The target is a bacterial four helix bundle protein with this sequence: MKNFIHKKLVSERWFKLRFCEQMANIGAEIGRAINWRKRKNYEYSAKAVERALELLYLTIEDSKNRKHLKELTRLRELLIDYFYFDNVYGSSDEFWEKYFFAFNYAARNN

The starting nanobody, numbered sequentially along its chain: DVQLQASGGGSVQAGGSLRLSCVASQNNFDFGLAGWYRQVPGSQRERVALILYGVTDYAGSVEGRFTISRDNAKNSIYLQMNNLKPEDSAVYYCRALDGGDYWGQGTQVTVSS

Backbone model:
Amino acid sequence: MKNFIHKKLVSERWFKLRFCEQMANIGAEIGRAINWRKRKNYEYSAKAVERALELLYLTIEDSKNRKHLKELTRLRELLIDYFYFDNVYGSSDEFWEKYFFAFNYAARNN
Amino acid sequence: DVQLQASGGGSVQAGGSLRLSCVASQNNFDFGLAGWYRQVPGSQRERVALILYGVTDYAGSVEGRFTISRDNAKNSIYLQMNNLKPEDSAVYYCRALDGGDYWGQGTQVTVSS
């Protein structure tokens, strides 16, 4: 998936999704990461976080999301703080479930 | 450079209420990612409340008693503190992230009885 041809194809498919669908997919990966962490499977949790951050990177690069850039970059910083650093901002599993829930709902109903 | 001004602290009896305010010096400051933190001398600063674009989270010790809110029109965030307890006594700091990591100067809350 990491070679140039595969990356370009993945980004083109990603850019066709609505913003709420992009966010719902990122939220699904974060949910998987949380579940694997609870099961103490840190390798699978880390892989899910990596996928979530890759999708978030594509979402930030998507030109239709320019009006959401501040939220997206803050989201990225808070996720990195939670999963890779000391959680200095003080987020939680429940916070992330609440945050992404609205996007799951919007994606189903639109 | 942005400055955050915290206010609304004071002395109150247990069971009382206070409302803290935090105002940014720039009118276009975005409190989309913000929080309130507190510190007792000799202890680490702890997160009391966090907000990210309408979604909130609280420390367990204040859940149900404290409410963070945002008012973009007033360039402010607030912490409504109800049913205050002596263990809530601390210096309270607002924090916000908007291109940089900004902290208010703190406001003292003292709960007696």
């Amino acid at each position: 998936m990491k070679n140039f041809i595969h990356k370009k194809l993945v980004s083109e498919r990603w850019f066709k999704l609505r913003f709420c669908e992009q966010m719902a997919n990122i939220g699904a990966e974060i949910g998987r990461a949380i579940n694997w962490r609870k099961r103490k499977n840190y390798e699978y949790s880390a892989k899910a976080v990596e996928r979530a951050l890759e999708l978030l990177y594509l979402t930030i690069e998507d030109s239709k999301n320019r009006k959401h850039l501040k939220e997206l970059t803050r989201l990225r910083e808070l996720l990195i703080d939670y999963f890779y650093f000391d959680n200095v901002y003080g987020s939680s599993d429940e916070f992330w479930e609440k945050y992404f829930f609205a996007f799951n709902y919007a994606a189903r109903n639109n | 450079d942005v400055q955050l001004q915290a206010s609304g602290g004071g002395s109150v009896q247990a069971g009382g209420s206070l409302r803290l305010s935090c105002v940014a010096s720039q009118n276009n400051f975005d409190f989309g990612l913000a929080g309130w933190y507190r510190q007792v001398p000799g202890s680490q600063r702890e997160r009391v409340a966090l907000i990210l674009y309408g979604v909130t989270d609280y420390a367990g010790s204040v859940e149900g008693r404290f409410t963070i809110s945002r008012d973009n029109a007033k360039n402010s965030i607030y912490l409504q503190m109800n049913n205050l307890k002596p263990e809530d006594s601390a210096v309270y700091y607002c924090r916000a992230l908007d291109g940089g990591d900004y902290w208010g100067q703190g406001t003292q809350v003292t709960v007696s009885s």

All structures and binding outcomes described here were predicted by a model, and none was measured in an experiment.

The first design changed the nanobody by Y53H and was expected to be a much weaker binder than the start. In CDR2, Y53 had rested against the target's E71 and R74 and hydrogen-bonded to R74. With histidine, the model could not place the nanobody reliably, perhaps because the smaller ring could not reach the same partners. The starting sequence remained the template, meaning the best design so far, on which the next change was made.

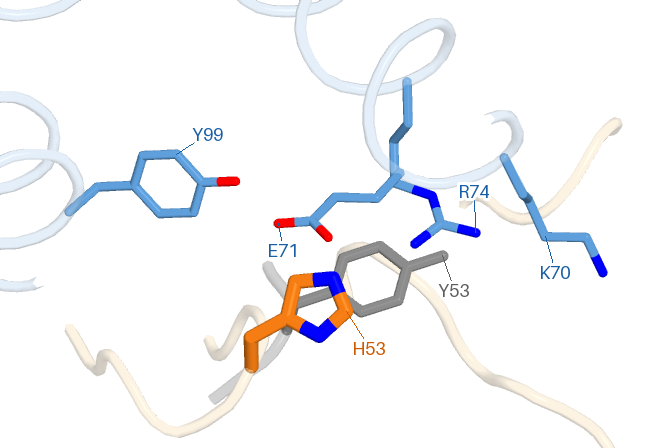
Y53H beside target K70, E71, R74 and Y99, with the old side chain in gray, the new one in orange and target residues in blue. Each close-up shows one of several predicted models, with close polar atoms joined by dashes; the text goes by what most predictions agree on, which may be fewer bonds.

R95V, in CDR3, was expected to bind far more weakly than the template. The arginine had lain against the target's Y89, and the valine design had no dependable bound arrangement. Arginine offers a long, partly nonpolar side chain as well as a charge, and a short, branched valine may have fallen short of the aromatic ring.

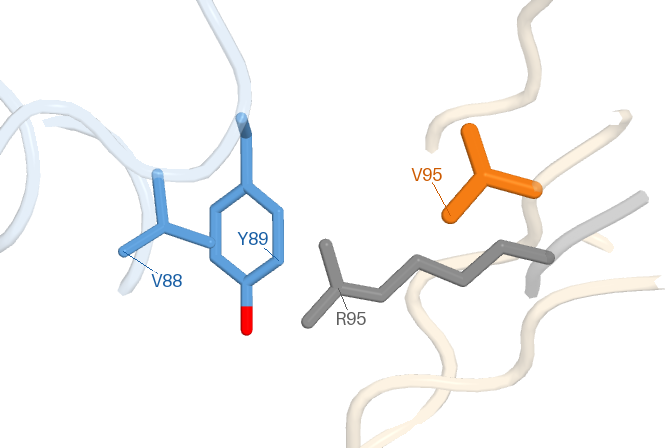
R95V with target residues V88 and Y89.

With T56I in CDR2, expected binding was about unchanged, and the template stayed as it was. Both threonine and isoleucine hydrogen-bonded to the target's K98 through their backbone, which probably explains why the side chain mattered little. Elsewhere, the binder's D30 lost its close fit against target R74, at no evident net cost.

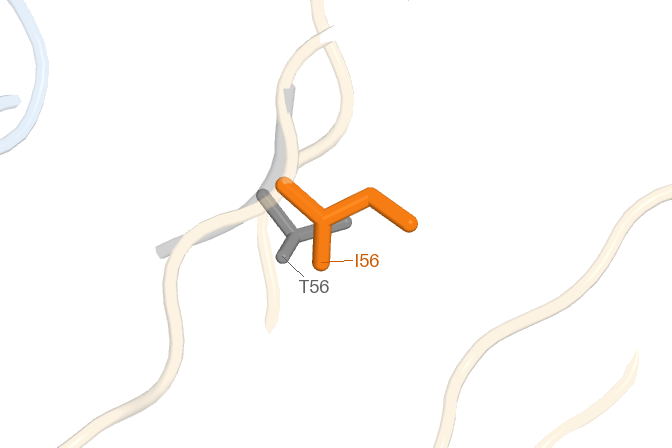
T56I, with no target residue near enough to be drawn.

A much weaker binder was expected from L97D. This CDR3 leucine had touched the target's E77 while its backbone hydrogen-bonded to target R74. The aspartate design could not be docked with confidence. A likely reason is that it brought a negative charge next to the already negative E77.

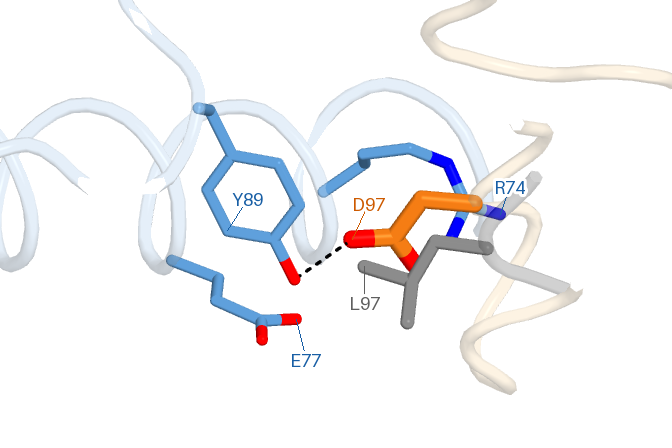
L97D with target residues R74, E77 and Y89.

D101N, also in CDR3, was expected to make a stronger binder. The aspartate had only grazed the target's Y89, whereas asparagine formed a hydrogen bond to it, and the binder's L33 came into contact with the same tyrosine. Asparagine keeps nearly the shape of aspartate but drops the charge and adds a hydrogen bond donor, which may have suited a position near the target's acidic E77. This design became the template.

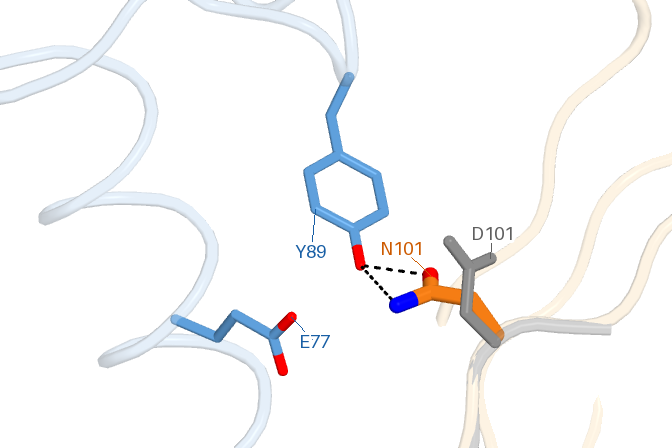
D101N with target residues E77 and Y89.

On that new template, the CDR2 change V55I was expected to weaken binding. Isoleucine met the same target residues as valine had, namely F95, K98 and Y99. The losses appeared elsewhere, as binder L33 parted from target Y89 and binder L97 from target E77. The extra carbon may have nudged the nanobody out of position, so an unchanged set of local neighbours need not mean an unchanged interface.

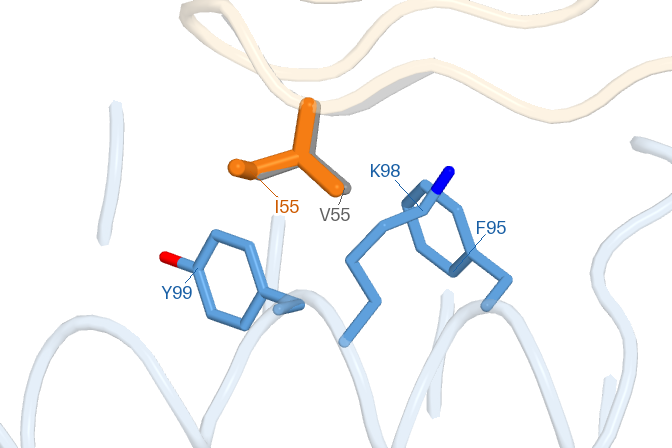
V55I with target residues F95, K98 and Y99.

Y53H was tried again, now alongside D101N, and the design was expected to be a far weaker binder than the template. The tyrosine had still been leaning on target E71 and R74 and hydrogen-bonding to the latter, and histidine once more left the complex uncertain. The gain in CDR3 evidently could not make up for this loss in CDR2.

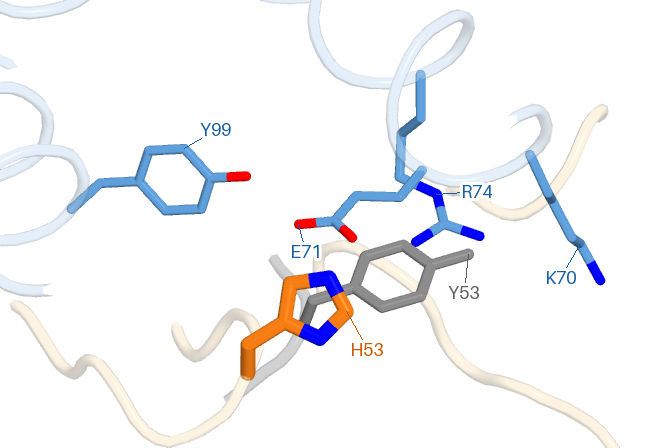
Y53H with target residues K70, E71, R74 and Y99.

For Y53N, the expectation was a much weaker binder. Asparagine can form hydrogen bonds, but it is far shorter than tyrosine and has no ring to lay against the target's E71 and R74. No trustworthy complex emerged, suggesting that a polar group alone was not enough here.

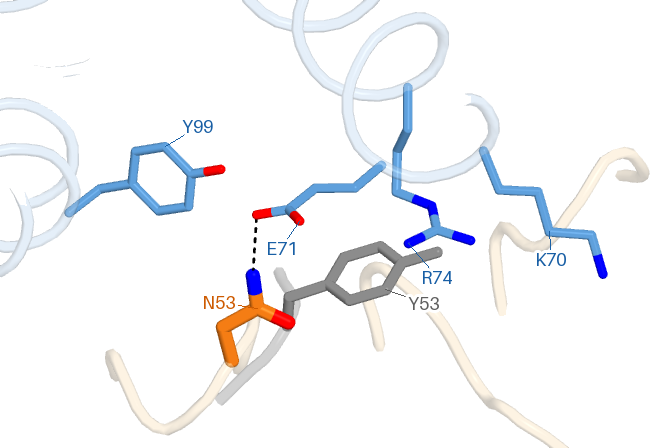
Y53N with target residues K70, E71, R74 and Y99.

The design carrying D57F in CDR2 was expected to bind much more weakly. D57 had hydrogen-bonded to the target's S92 and sat against target F95. Phenylalanine might seem a good companion for another aromatic ring, but the model found no convincing fit. Losing the hydrogen bond, losing the charge and adding bulk could all have contributed.

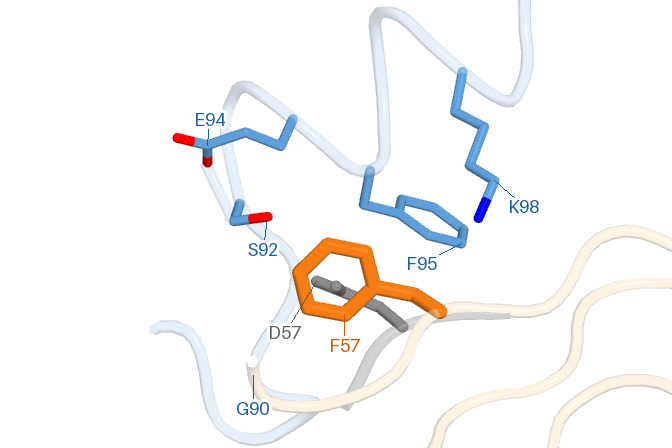
D57F with target residues G90, S92, E94, F95 and K98.

L33Y, in CDR1, gave a design expected to be a weaker binder. Leucine had contacted the target's R74, L78 and Y89, and tyrosine kept L78 and Y89 but lost R74. Elsewhere, binder R95 gained a hydrogen bond to the backbone of target V88, and binder L97 reached target Y89. The larger ring may have shifted the fit away from R74 at a cost those new contacts did not repay.

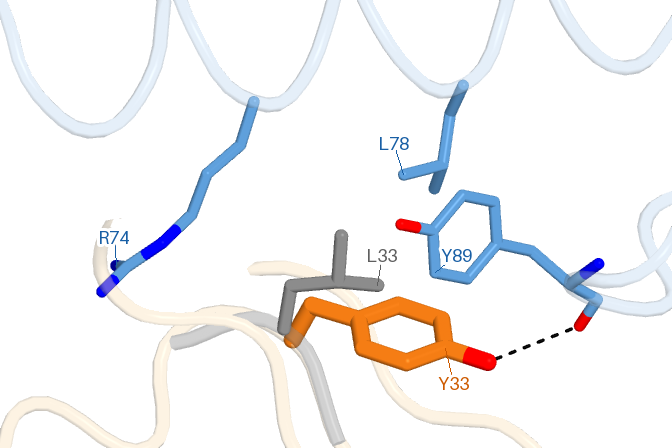
L33Y with target residues R74, L78 and Y89.

Expected binding fell sharply with L50I. The CDR2 leucine had nestled against the target's S91 and F95, and with isoleucine the nanobody's placement became unreliable. These side chains have the same size and similar hydrophobicity, but isoleucine branches closer to the backbone. The position therefore seemed sensitive to shape, whether in meeting the target or in supporting the binder's own loop.

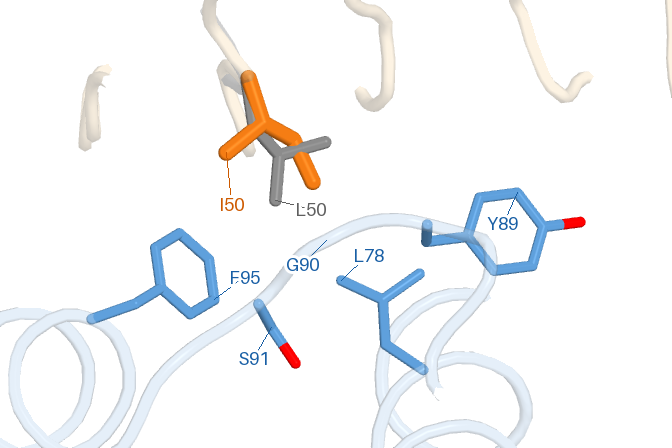
L50I with target residues L78, Y89, G90, S91 and F95.

L33T was expected to yield a weaker binder than the template. Threonine still touched the target's R74 and L78 but no longer reached Y89. Binder D30 also lost its backbone hydrogen bond and close packing with target R74, and binder L97 left target E77, although L97 gained target Y89 and binder L52 gained target W96. Since both a larger and a smaller residue had given up a partner, leucine appeared well sized to span this patch.

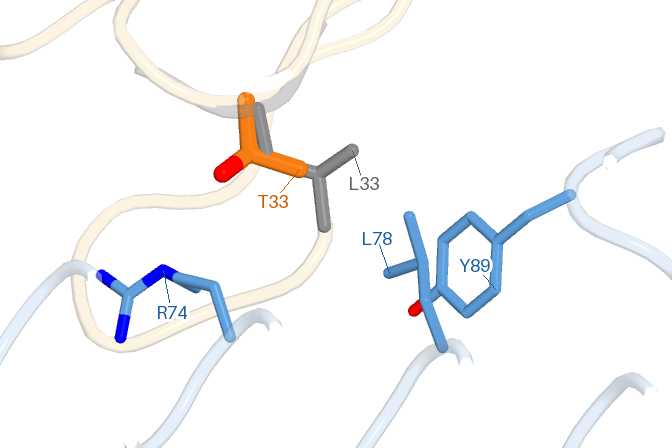
L33T with target residues R74, L78 and Y89.

With D57L, the nanobody was expected to be a far weaker binder. Leucine is closer to aspartate in size than phenylalanine is, yet it too produced no credible complex. Neither replacement can hydrogen-bond to the target's S92 or carry a charge, so the missing polar group was a likelier explanation than bulk alone, despite the neighbouring target F95.

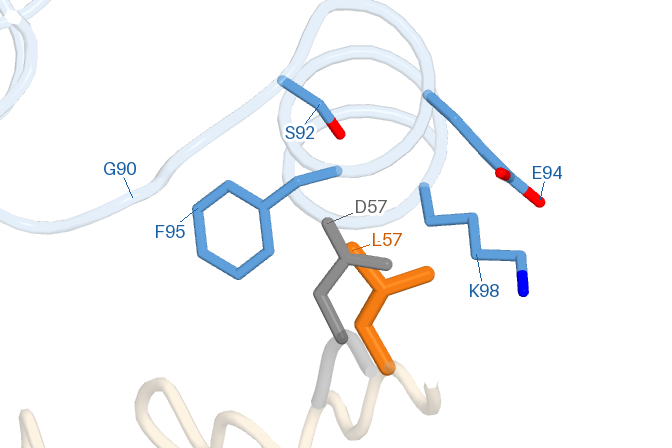
D57L with target residues G90, S92, E94, F95 and K98.

Y53L brought a large drop in expected binding. Leucine offered a hydrophobic surface for the target's E71 and R74, but no side-chain hydrogen bond to R74, and the model could not settle on a binding mode. Together with histidine and asparagine, this suggested that the site depended on tyrosine's combination of length, flat ring and hydroxyl.

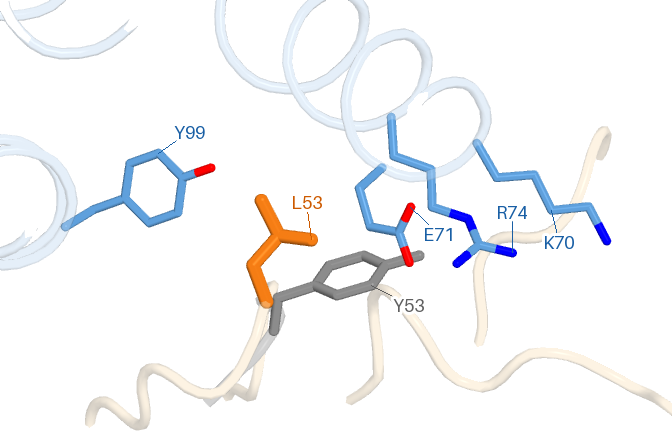
Y53L with target residues K70, E71, R74 and Y99.

The next design, L97N, was expected to be a stronger binder. Leucine had rested against the target's R74 and E77. Asparagine preserved the backbone hydrogen bond to R74 and exchanged that packing for hydrogen bonds to target E77 and Y89. In CDR2, L50 also gained contact with target Y89, and L52 with target L75 and L78. The contrast with the earlier L97D is informative, although the templates differed: a neutral amide can donate a hydrogen bond to E77, whereas a similarly shaped carboxylate would probably be repelled. The template now carried L97N+D101N.

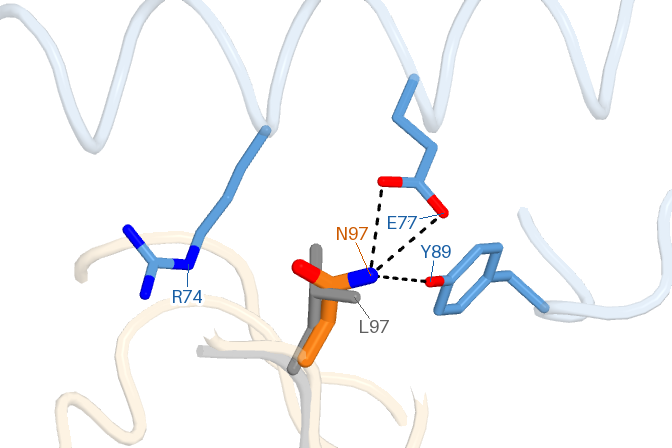
L97N with target residues R74, E77 and Y89.

A stronger binder was expected from V55T. Threonine touched the target's F95, K98 and Y99 just as valine had, while binder L52 lost its contact with target L75, so the contacts did not explain the gain. Unlike isoleucine, threonine stays close to valine in size, and its hydroxyl may have been more comfortable beside the polar ends of K98 and Y99. The change was kept, making the template V55T+L97N+D101N.

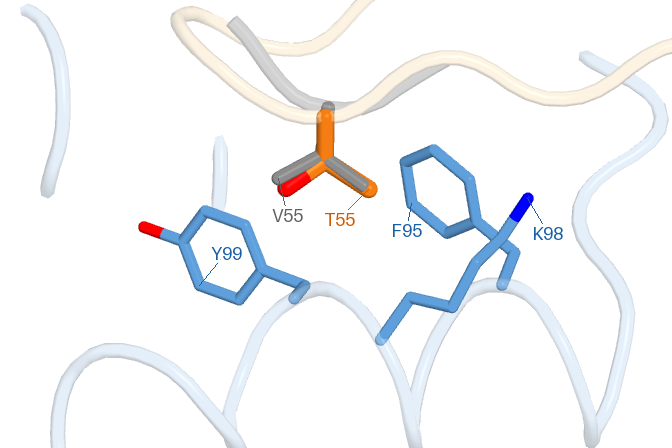
V55T with target residues F95, K98 and Y99.

R95S was expected to make the nanobody a much weaker binder. The arginine had still been lying against the target's Y89, and with serine the bound position could not be predicted with any assurance. A small polar residue had now fared as poorly as the nonpolar valine, pointing to a need for arginine's length, its charge or both.

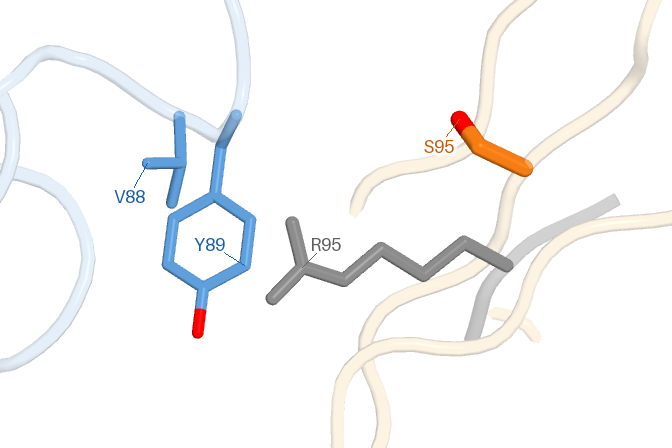
R95S with target residues V88 and Y89.

The N101A design was expected to bind about as well as the template, which kept its asparagine. N101 had by now been hydrogen-bonding to both E77 and Y89 of the target, and alanine only brushed them. That these bonds could go at no clear cost suggested that the earlier benefit of D101N came mostly from removing a negative charge. It is also possible that binder N97, which bonded to the same residues, had made them redundant.

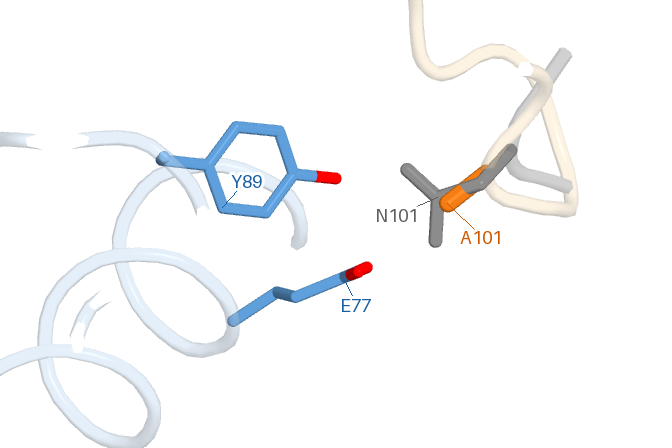
N101A with target residues E77 and Y89.

D30Q, in CDR1, was expected to produce a far weaker binder. Aspartate had held the target's R74 through a salt bridge, a backbone hydrogen bond and close packing. Glutamine kept none of these and made only glancing contact with target K70. Binder Y53 also lost its hydrogen bond to R74, while binder L52 regained target L75. The aspartate's charge may thus have helped to position R74 for other partners.

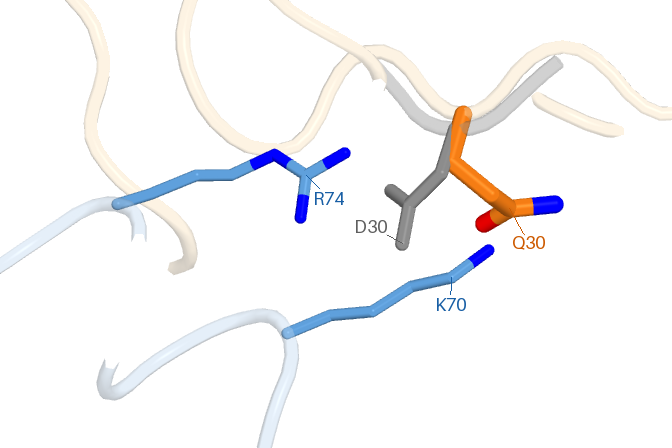
D30Q with target residues K70 and R74.

The best design overall was V55T+L97N+D101N, which had a confidently predicted interface and was expected to be a much stronger binder than the start.

Its sequence was: DVQLQASGGGSVQAGGSLRLSCVASQNNFDFGLAGWYRQVPGSQRERVALILYGTTDYAGSVEGRFTISRDNAKNSIYLQMNNLKPEDSAVYYCRANDGGNYWGQGTQVTVSS

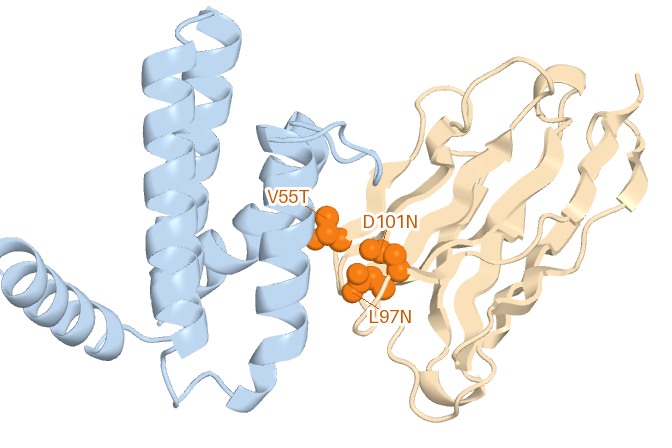
The whole final complex, with the target in pale blue, the binder in pale orange and the side chains changed by V55T+L97N+D101N as orange spheres.

Taken together, the predictions favored a binder that surrounded the target's helical residue R74 from all three CDRs. The binder's D30 and D98 supplied salt bridges to it, with D98 also reaching target K70, while Y53 hydrogen-bonded to R74 and to the backbone of target E71. An acidic side chain at binder position 30 and a tyrosine at 53 were preferred over every alternative tried. A medium-sized hydrophobic leucine at 33 linked this patch to target L78 and Y89.

Around the target's loop residue Y89 and the nearby E77, the predictions favored a long arginine at binder position 95 and uncharged residues at 97 and 101. A hydrogen-bonding asparagine did best at 97, whereas either asparagine or alanine served at 101. The framework residues Y37 and R47 bonded to the backbone of target Y89 and G90, though they, like binder L52 and D98, were never varied.

Against the target's F95 and its neighbours, the preferred binder had leucine at 50, a compact threonine at 55 and aspartate at 57. In the final model that aspartate bonded to target S92 and formed a salt bridge with K98, despite lying near the like-charged E94. Binder position 56 acted through its backbone and tolerated isoleucine. The changes to avoid, according to the predictions, were putting negative charge beside target E77, shortening binder R95, replacing D30 or Y53, making position 57 hydrophobic, enlarging position 55, and altering the size or branching of the leucines at 33 and 50.